# Recognizing SsrA-binding protein with a pair of helices

A leucine on one of the β-strands of SsrA-binding protein offers a hydrophobic meeting point for two helices of a 63-residue minibinder. Around it, the target presents other nonpolar side chains, accessible backbone groups and several lysines and arginines.

Target sequence: MLNLVKDKYMPVLADNKKAYYNYQILEEFEAGLVLSGPEVKAAKLGHINLHGSFVSISPEGAVIKNMHISPYLKAKIAQINYEPAKTRQLLLNKQEIDHLIGKNQEKGLTIVPLSVYTTRRLVKVKIALVKGKKEFDKRQTIKKRDTNREIARKLKNRF

Starting binder sequence: MKEILEEVLALSDEEAEEALERYIFEYGMKDEEIFNTLGLFLDALQKGEDYRHYIRQFLVNYQ

Predicted starting complex, target first:
């Protein structure tokens, strides 16, 4: 029953899977995503790509850059001169903005989106303050994944 | 959209909630941009967040 609901329900619209490989995640925040009408329709179809996207923050607010939303095919007139990877506004509270401004000045820290999803049909983004992984740390992550795969195989054989 | 949000900023929290709900009902069922945008502000208001800050953030970039 749960699998049938999951197969027909898609609350997550896009994931930034490479972020977990490339970064250590320090803090997570939920932001509202401001979109045009055609962008909302395309996003809810899952036509979002987070590869290479990042968050820029200033006292005036937060924006997401390099996030790709495909044009909505049925809205040609409304999307003349549409840029699929244009900069888009995020909504964060003042306390979060001030915190992230301070953190963003520290070396090695950046802000990236982890996922885009809906809540009560509203489009939201989970963003994260992250730290780049050193080459040594990336090798440890790969080694852990191979070990975890072996452990998972052993557990599967027990059951 | 700007005129709606400037009206909302001038209202009390109870009046702002009523206005946002009314505009979403009247216009948001036919306009995904209005639904998503005003919906984000109403969601913030109902959670007890500073929705007026969100509206002001939005308006900075509206032009």
């Amino acid at each position: 029953m749960l699998n049938l609901v999951k197969d027909k329900y898609m609350p997550v619209l896009a994931d930034n899977k490479k972020a977990y490989y490339n970064y250590q995640i320090l803090e997570e925040f939920e932001a509202g995503l401001v979109l045009s009408g055609p962008e909302v329709k395309a996003a809810k179809l899952g036509h979002i790509n987070l590869h290479g996207s990042f968050v820029s923050i200033s006292p005036e607010g937060a924006v997401i850059k390099n996030m790709h939303i495909s044009p909505y095919l049925k809205a040609k007139i409304a999307q003349i001169n549409y840029e699929p990877a244009k900069t888009r506004q995020l909504l964060l509270n003042k306390q979060e903005i001030d915190h992230l401004i301070g953190k963003n000045q520290e070396k090695g820290l950046t802000i990236v989106p982890l996922s885009v999803y809906t809540t009560r049909r509203l489009v939201k983004v989970k963003i994260a303050l992250v730290k780049g992984k050193k080459e040594f740390d990336k090798r440890q992550t790969i080694k852990k994944r191979d070990t975890n795969r072996e452990i998972a195989r052993k557990l599967k054989n027990r059951f | 959209m700007k005129e709606i949000l400037e009206e909302v900023l001038a209202l009390s929290d109870e009046e702002a909630e009523e206005a946002l709900e009314r505009y979403i009902f009247e216009y948001g069922m036919k306009d995904e941009e209005i639904f998503n945008t005003l919906g984000l502000f109403l969601d913030a208001l109902q959670k007890g967040e500073d929705y007026r800050h969100y509206i002001r953030q939005f308006l900075v970039n509206y032009q």

All structures and binding outcomes described here are computed predictions, and none has been measured in an experiment.

That leucine is the target's Leu91. Binder helix 3 runs past it, reaching from target Lys44 at one end to Lys124 at the other, while binder helix 4 follows the target segment from Gln89 to Lys94. Each trial alters the working design, meaning the best variant so far, and is compared with it.

## Contacts around target Val34 and Ser36

Trial 1 makes the substitution Phe58→Pro in binder helix 4, and the variant is predicted to bind much worse. Phenylalanine rests against target Val34, whereas the proline variant cannot be placed reliably on the target. Proline lacks a backbone amide hydrogen, so it may disrupt the helix as well as remove the aromatic contact.

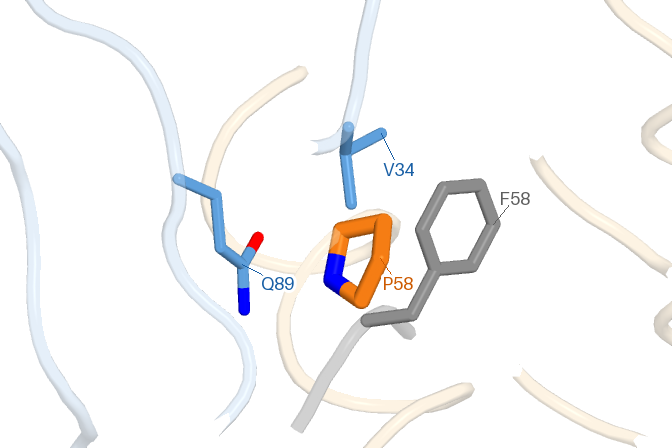
Binder Phe58→Pro near target Val34 and Gln89, with the old side chain in gray, the new one in orange and target residues in blue. Throughout, dashed lines are the polar contacts of just the one model drawn; the text follows the consensus of the predictions, so the two can differ.

With Glu33→Thr in helix 3, trial 2 is predicted to bind much worse. The binder's glutamate lies against target Ser36, but with threonine no dependable arrangement of the complex emerges. Threonine branches at its β-carbon and is a poorer helix former, which may be the cause.

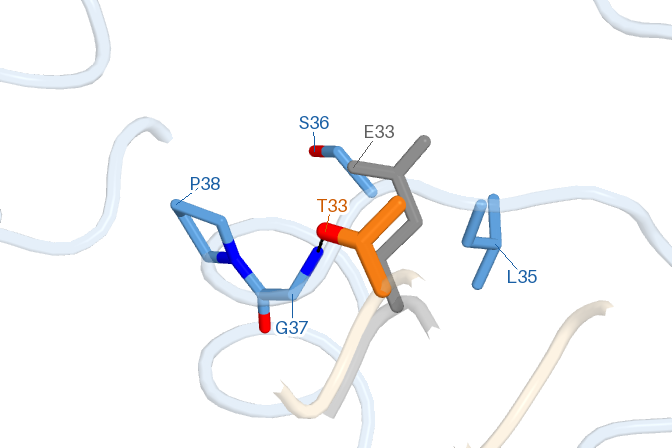
Binder Glu33→Thr beside the target stretch from Leu35 to Pro38.

## The end of helix 4

In trial 3, Asn61→Phe gives a binder that is predicted to bind much better. Asparagine meets only target Gln89. Phenylalanine keeps that contact and reaches target Val63 as well, probably burying nonpolar surface that the small amide leaves exposed. Phe61 enters the working design.

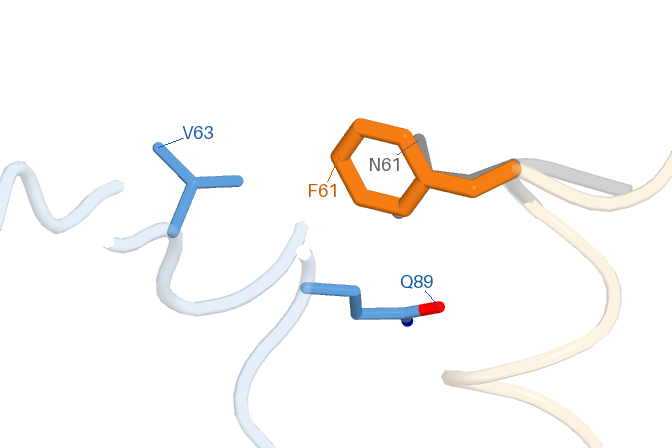
Binder Asn61→Phe with target Val63 and Gln89.

Phe61→Gly, in trial 4, is predicted to bind much worse. Glycine loses target Val63 and only grazes Gln89, supporting the idea that the ring supplies useful packing. Farther away, binder Lys47 loses its salt bridge to target Glu30, and binder Tyr54 its hydrogen bond to the backbone of target Asn93.

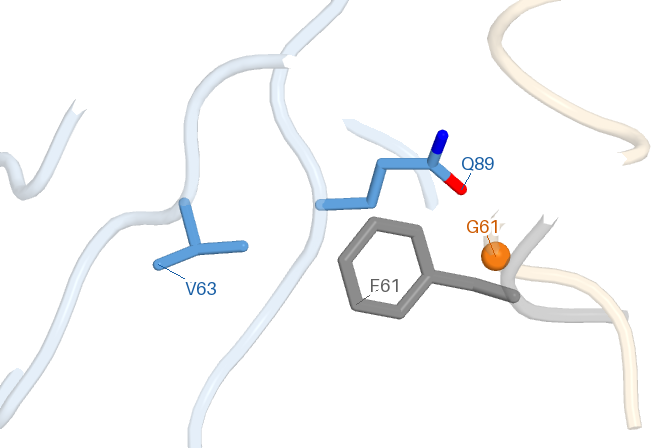
Binder Phe61→Gly next to target Val63 and Gln89.

## Across the two binding helices

Trial 5 introduces Glu33→Trp in helix 3 and is predicted to bind worse. Old and new side chains both lie against target Ser36. The large indole finds no additional partner, but the contacts do not explain the decline.

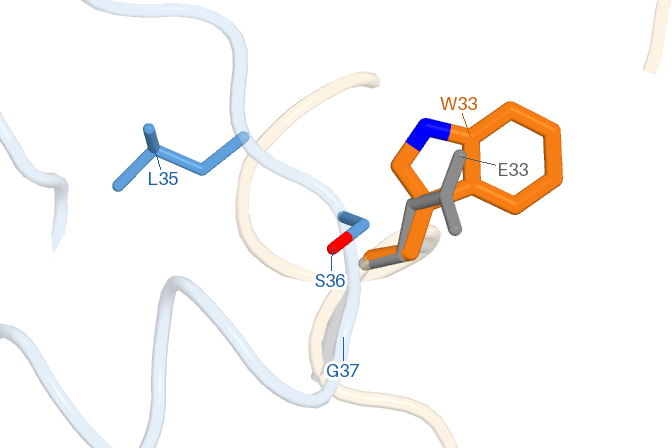
Binder Glu33→Trp beside target Leu35, Ser36 and Gly37.

Trial 6 combines Phe41→Leu in helix 3 with Phe58→Tyr in helix 4, and the pair is predicted to bind worse. Binder Phe41 only brushes target Leu91 in the working design, and leucine makes no lasting contact. Tyrosine keeps the packing on target Val34. Binder Phe61 and Tyr62 gain contacts, while binder Asp43, His53 and Gln57 lose some. This trial alone cannot separate the two substitutions.

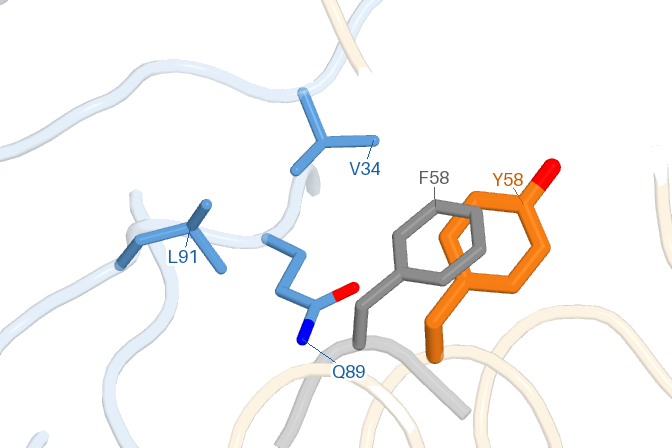
Binder Phe58→Tyr among target Val34, Gln89 and Leu91.

Carrying both Asn36→Ile and Asp43→Gln in helix 3, the binder of trial 7 is predicted to bind much worse. Asn36 hydrogen-bonds to the backbone of target Leu33 and Val123, and Asp43 forms salt bridges with target Arg120 and Lys124. The variant has no trustworthy bound position. Isoleucine's side chain cannot hydrogen-bond and glutamine carries no charge, so either loss, or both, could be responsible.

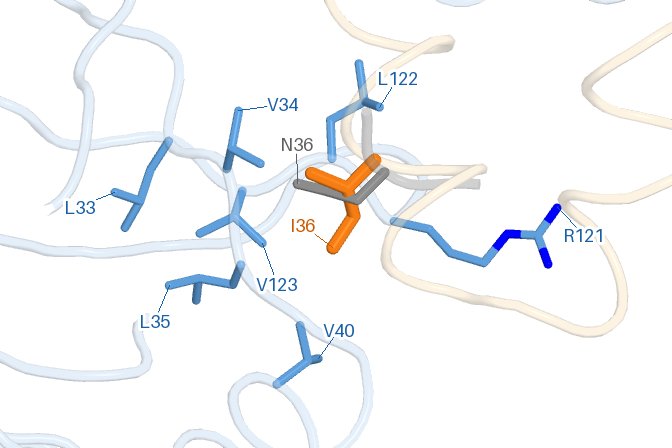
Binder Asn36→Ile amid target residues including Leu33, Val40 and Val123.

Trial 8 pairs Gln57→Tyr with Phe61→His in helix 4; the result is predicted to bind much worse. Tyrosine reaches target Glu60 and Gly61 and trades a hydrogen bond to the backbone of target Leu92 for one to Ala62. Histidine keeps target Gln89 but loses Val63, and binder His53 also gives up its bond to Leu92. The new contacts apparently fail to repay these losses, though neither substitution can be singled out.

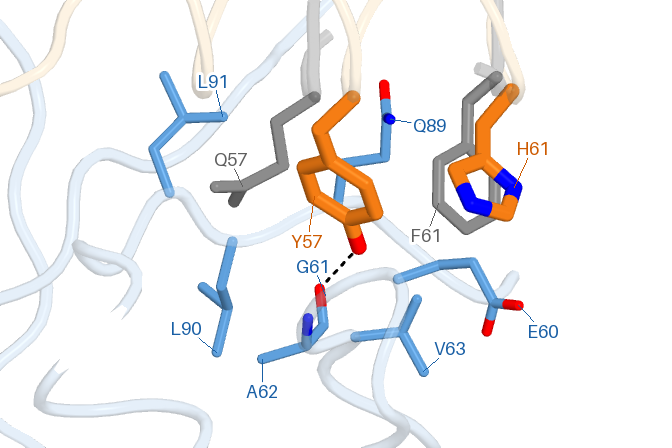
Binder Gln57→Tyr and Phe61→His with target Glu60 to Val63 and Gln89 to Leu91.

Glu33→Tyr leaves predicted binding about unchanged in trial 9. Tyrosine meets target Ser36 as glutamate does, and neighboring binder Glu32 adds a contact with target Gly37. A negative charge therefore seems unnecessary at position 33, although the working design keeps its glutamate.

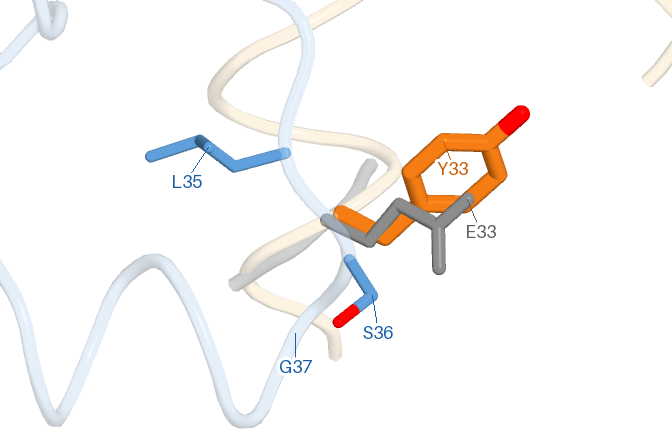
Binder Glu33→Tyr alongside target Leu35, Ser36 and Gly37.

## The surface around target Leu91 and Leu122

In trial 10, the helix 3 substitution Phe41→Trp is predicted to bind much worse. The slight contact of phenylalanine with target Leu91 gives way to a complex whose geometry is uncertain. The bulkier indole may crowd the interface or disturb the binder's own packing, so a light contact need not mean spare room.

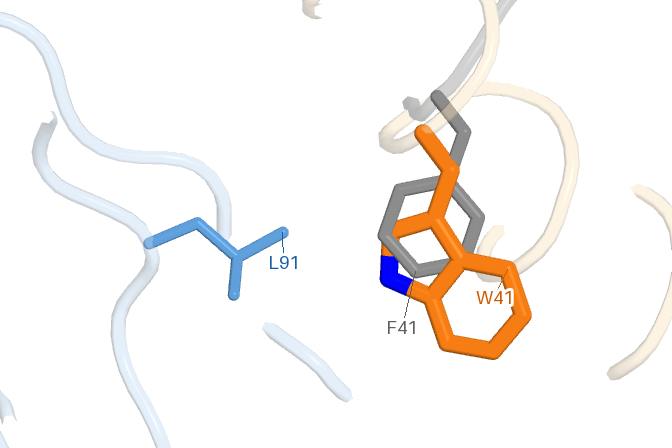
Binder Phe41→Trp near target Leu91.

Trial 11 places Leu40→Met in the same helix and is predicted to bind about equally well. Leucine sits among target Gly32, Leu91, Leu122 and Lys124, and methionine retains all but the lysine. Salt bridges from binder Asp43 to target Lys124 and from binder Lys47 to target Glu30 also disappear. A flexible nonpolar chain seems adequate here, but Leu40 stays.

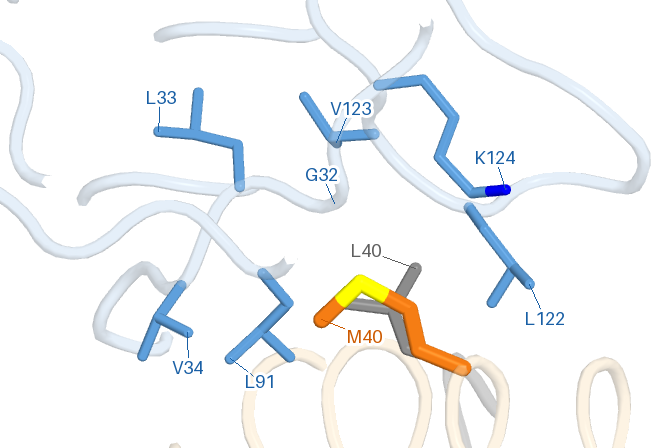
Binder Leu40→Met among target residues including Gly32, Leu91, Leu122 and Lys124.

With Tyr54→Leu in helix 4, the binder of trial 12 is predicted to bind better. Leucine keeps the packing on target Leu91 and Leu92 while giving up tyrosine's contact and hydrogen bond with target Asn93. Binder Phe41 now settles on Leu91, and binder Gln57 reaches target Gly61. The compact aliphatic side chain may let its neighbors fit more closely. Leu54 is carried forward.

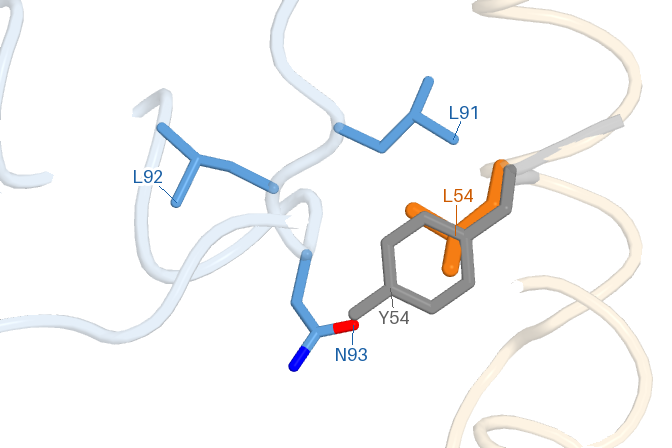
Binder Tyr54→Leu with target Leu91, Leu92 and Asn93.

Together, Leu40→Phe and Leu54→Thr are predicted to bind much worse in trial 13. Both binder positions still touch target Leu91, but phenylalanine loses target Leu122 and threonine loses target Leu92. Binder Asp43 and His53 shed contacts too. A rigid ring and a small polar residue plausibly cover this surface less well than the leucines, though their separate effects are unknown.

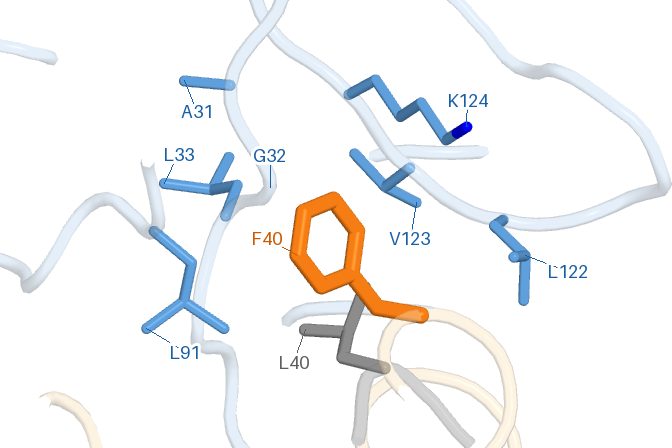
Binder Leu40→Phe with nearby target residues including Gly32, Leu91, Leu122 and Lys124.

Trial 14 makes Gly39→Val in helix 3, which is predicted to bind much worse. Glycine just skims target Leu122, and the valine variant finds no convincing placement. The helix probably passes too close to the target here to accommodate a branched side chain.

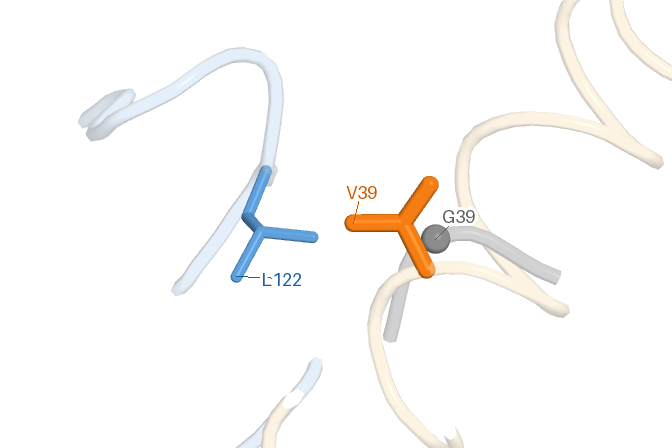
Binder Gly39→Val beside target Leu122.

## From target Val34 to the polar margins

Phe58→Tyr on its own, in trial 15, is predicted to bind about as well as the working design, which retains Phe58. Either ring rests on target Val34, and the hydroxyl adds no evident interaction. This points toward Phe41→Leu as the liability in trial 6, although the two backgrounds differ at binder position 54.

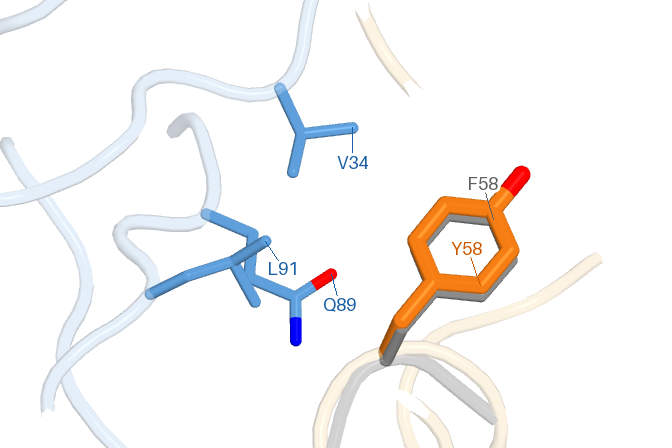
Binder Phe58→Tyr near target Val34, Gln89 and Leu91.

Trial 16 joins Glu32→Asp in helix 3 to His53→Asn in helix 4, and the combination is predicted to bind better. The shorter acid stays against target Val40 and Lys41, leaves Gly37, and moves its salt bridge from target Lys44 to Lys41. Asparagine keeps target Lys94 but leaves target Asn93, which now hydrogen-bonds with Glu49 in a binder loop. Either polar rearrangement could account for the gain, and both substitutions enter the working design.

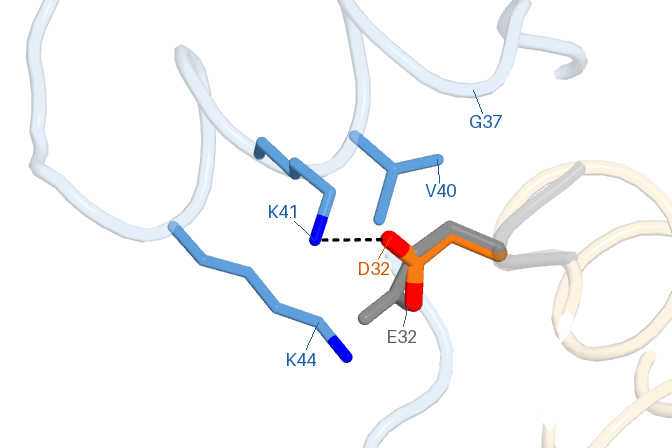
Binder Glu32→Asp with target Gly37, Val40, Lys41 and Lys44.

In trial 17, Asn36→Met in helix 3 is predicted to bind much worse. Methionine touches target Val40, Arg121, Leu122 and Val123, but cannot reproduce asparagine's hydrogen bonds to the backbone of target Leu33 and Val123. Binder Asp32, Phe35 and Glu49 also lose contacts. The amide probably fixes the helix in place with a directionality that nonpolar packing lacks.

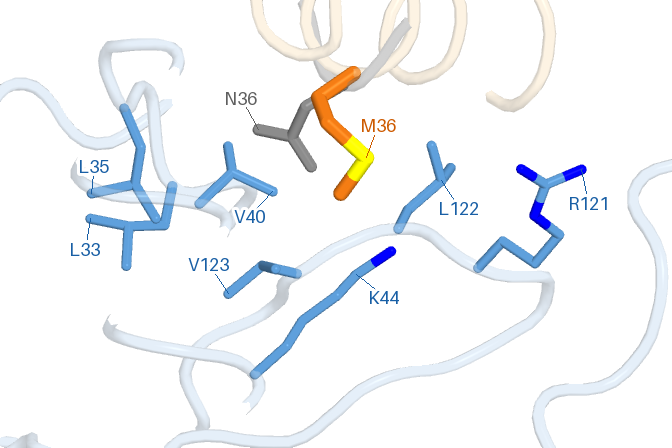
Binder Asn36→Met amid target residues including Leu33, Val40, Arg121, Leu122 and Val123.

Trial 18 brings together Asp32→Glu and Phe58→Leu, and this binder is predicted to bind worse. Glutamate returns the salt bridge from target Lys41 to Lys44, while leucine still touches target Val34. The shorter acid may be preferable, or leucine may cover the valine less fully than a ring does; the pair leaves this unresolved.

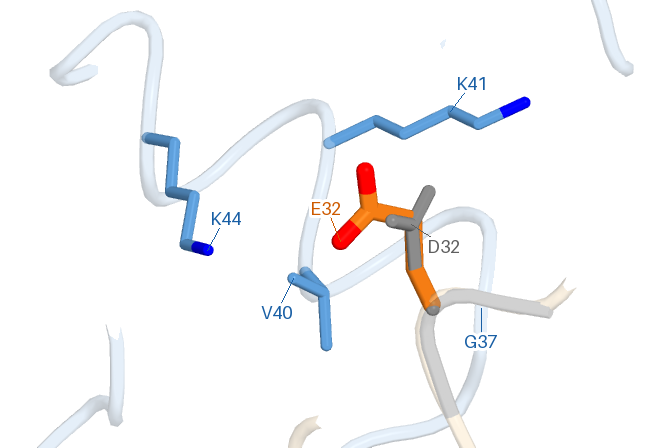
Binder Asp32→Glu beside target Gly37, Val40, Lys41 and Lys44.

Applied to the current working design in trial 19, Phe58→Tyr is predicted to bind about the same. The contact with target Val34 persists, again suggesting that the ring does the work and the hydroxyl is merely tolerated. The binder keeps Phe58.

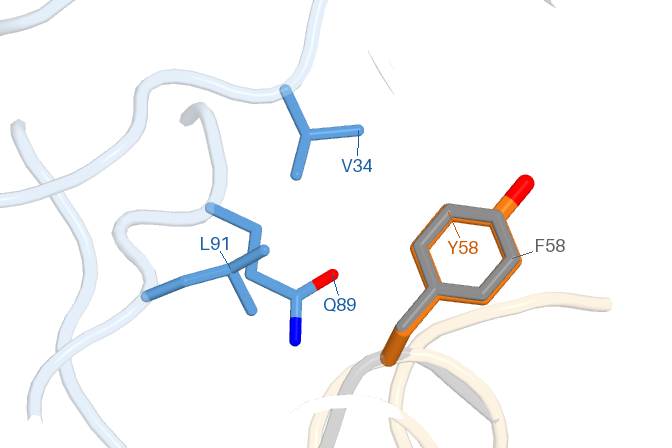
Binder Phe58→Tyr alongside target Val34, Gln89 and Leu91.

## The interface as a whole

The best design overall is that of trial 16. It carries Glu32→Asp, His53→Asn, Tyr54→Leu and Asn61→Phe, is predicted to bind much better than the starting design, and has a confidently modelled interface.

Final binder sequence: MKEILEEVLALSDEEAEEALERYIFEYGMKDDEIFNTLGLFLDALQKGEDYRNLIRQFLVFYQ

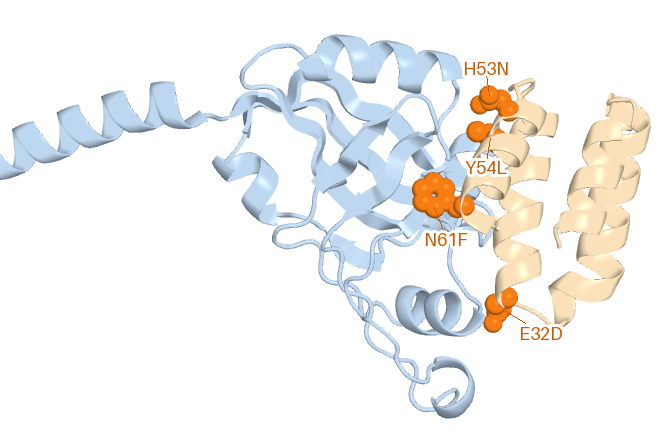
The whole final complex, with the target in pale blue, the binder in pale orange and the side chains that differ from the start as orange spheres.

The predictions favor a closely fitted nonpolar center. Binder position 40 suits leucine or methionine against target Leu91 and Leu122, and leucine at binder position 54 does better than tyrosine. Along helix 4, phenylalanine or tyrosine at 58 covers target Val34, and phenylalanine at 61 reaches target Val63, the largest predicted gain from a single substitution.

They also favor precise polar contacts, above all binder Asn36 bonded to the target backbone. Binder Asp43 facing target Arg120 and Lys124, Gln57 along the target backbone, and Asp32 together with Asn53 belong to the favored pattern, although their support comes only from paired substitutions. Binder position 33 accepts glutamate or tyrosine.

The predictions disfavor proline at binder position 58, glycine at 61, threonine or tryptophan at 33, and a nonpolar replacement for Asn36. Near the target's central leucines, they favor keeping binder Gly39 and Phe41 and avoiding the added bulk of valine and tryptophan, respectively.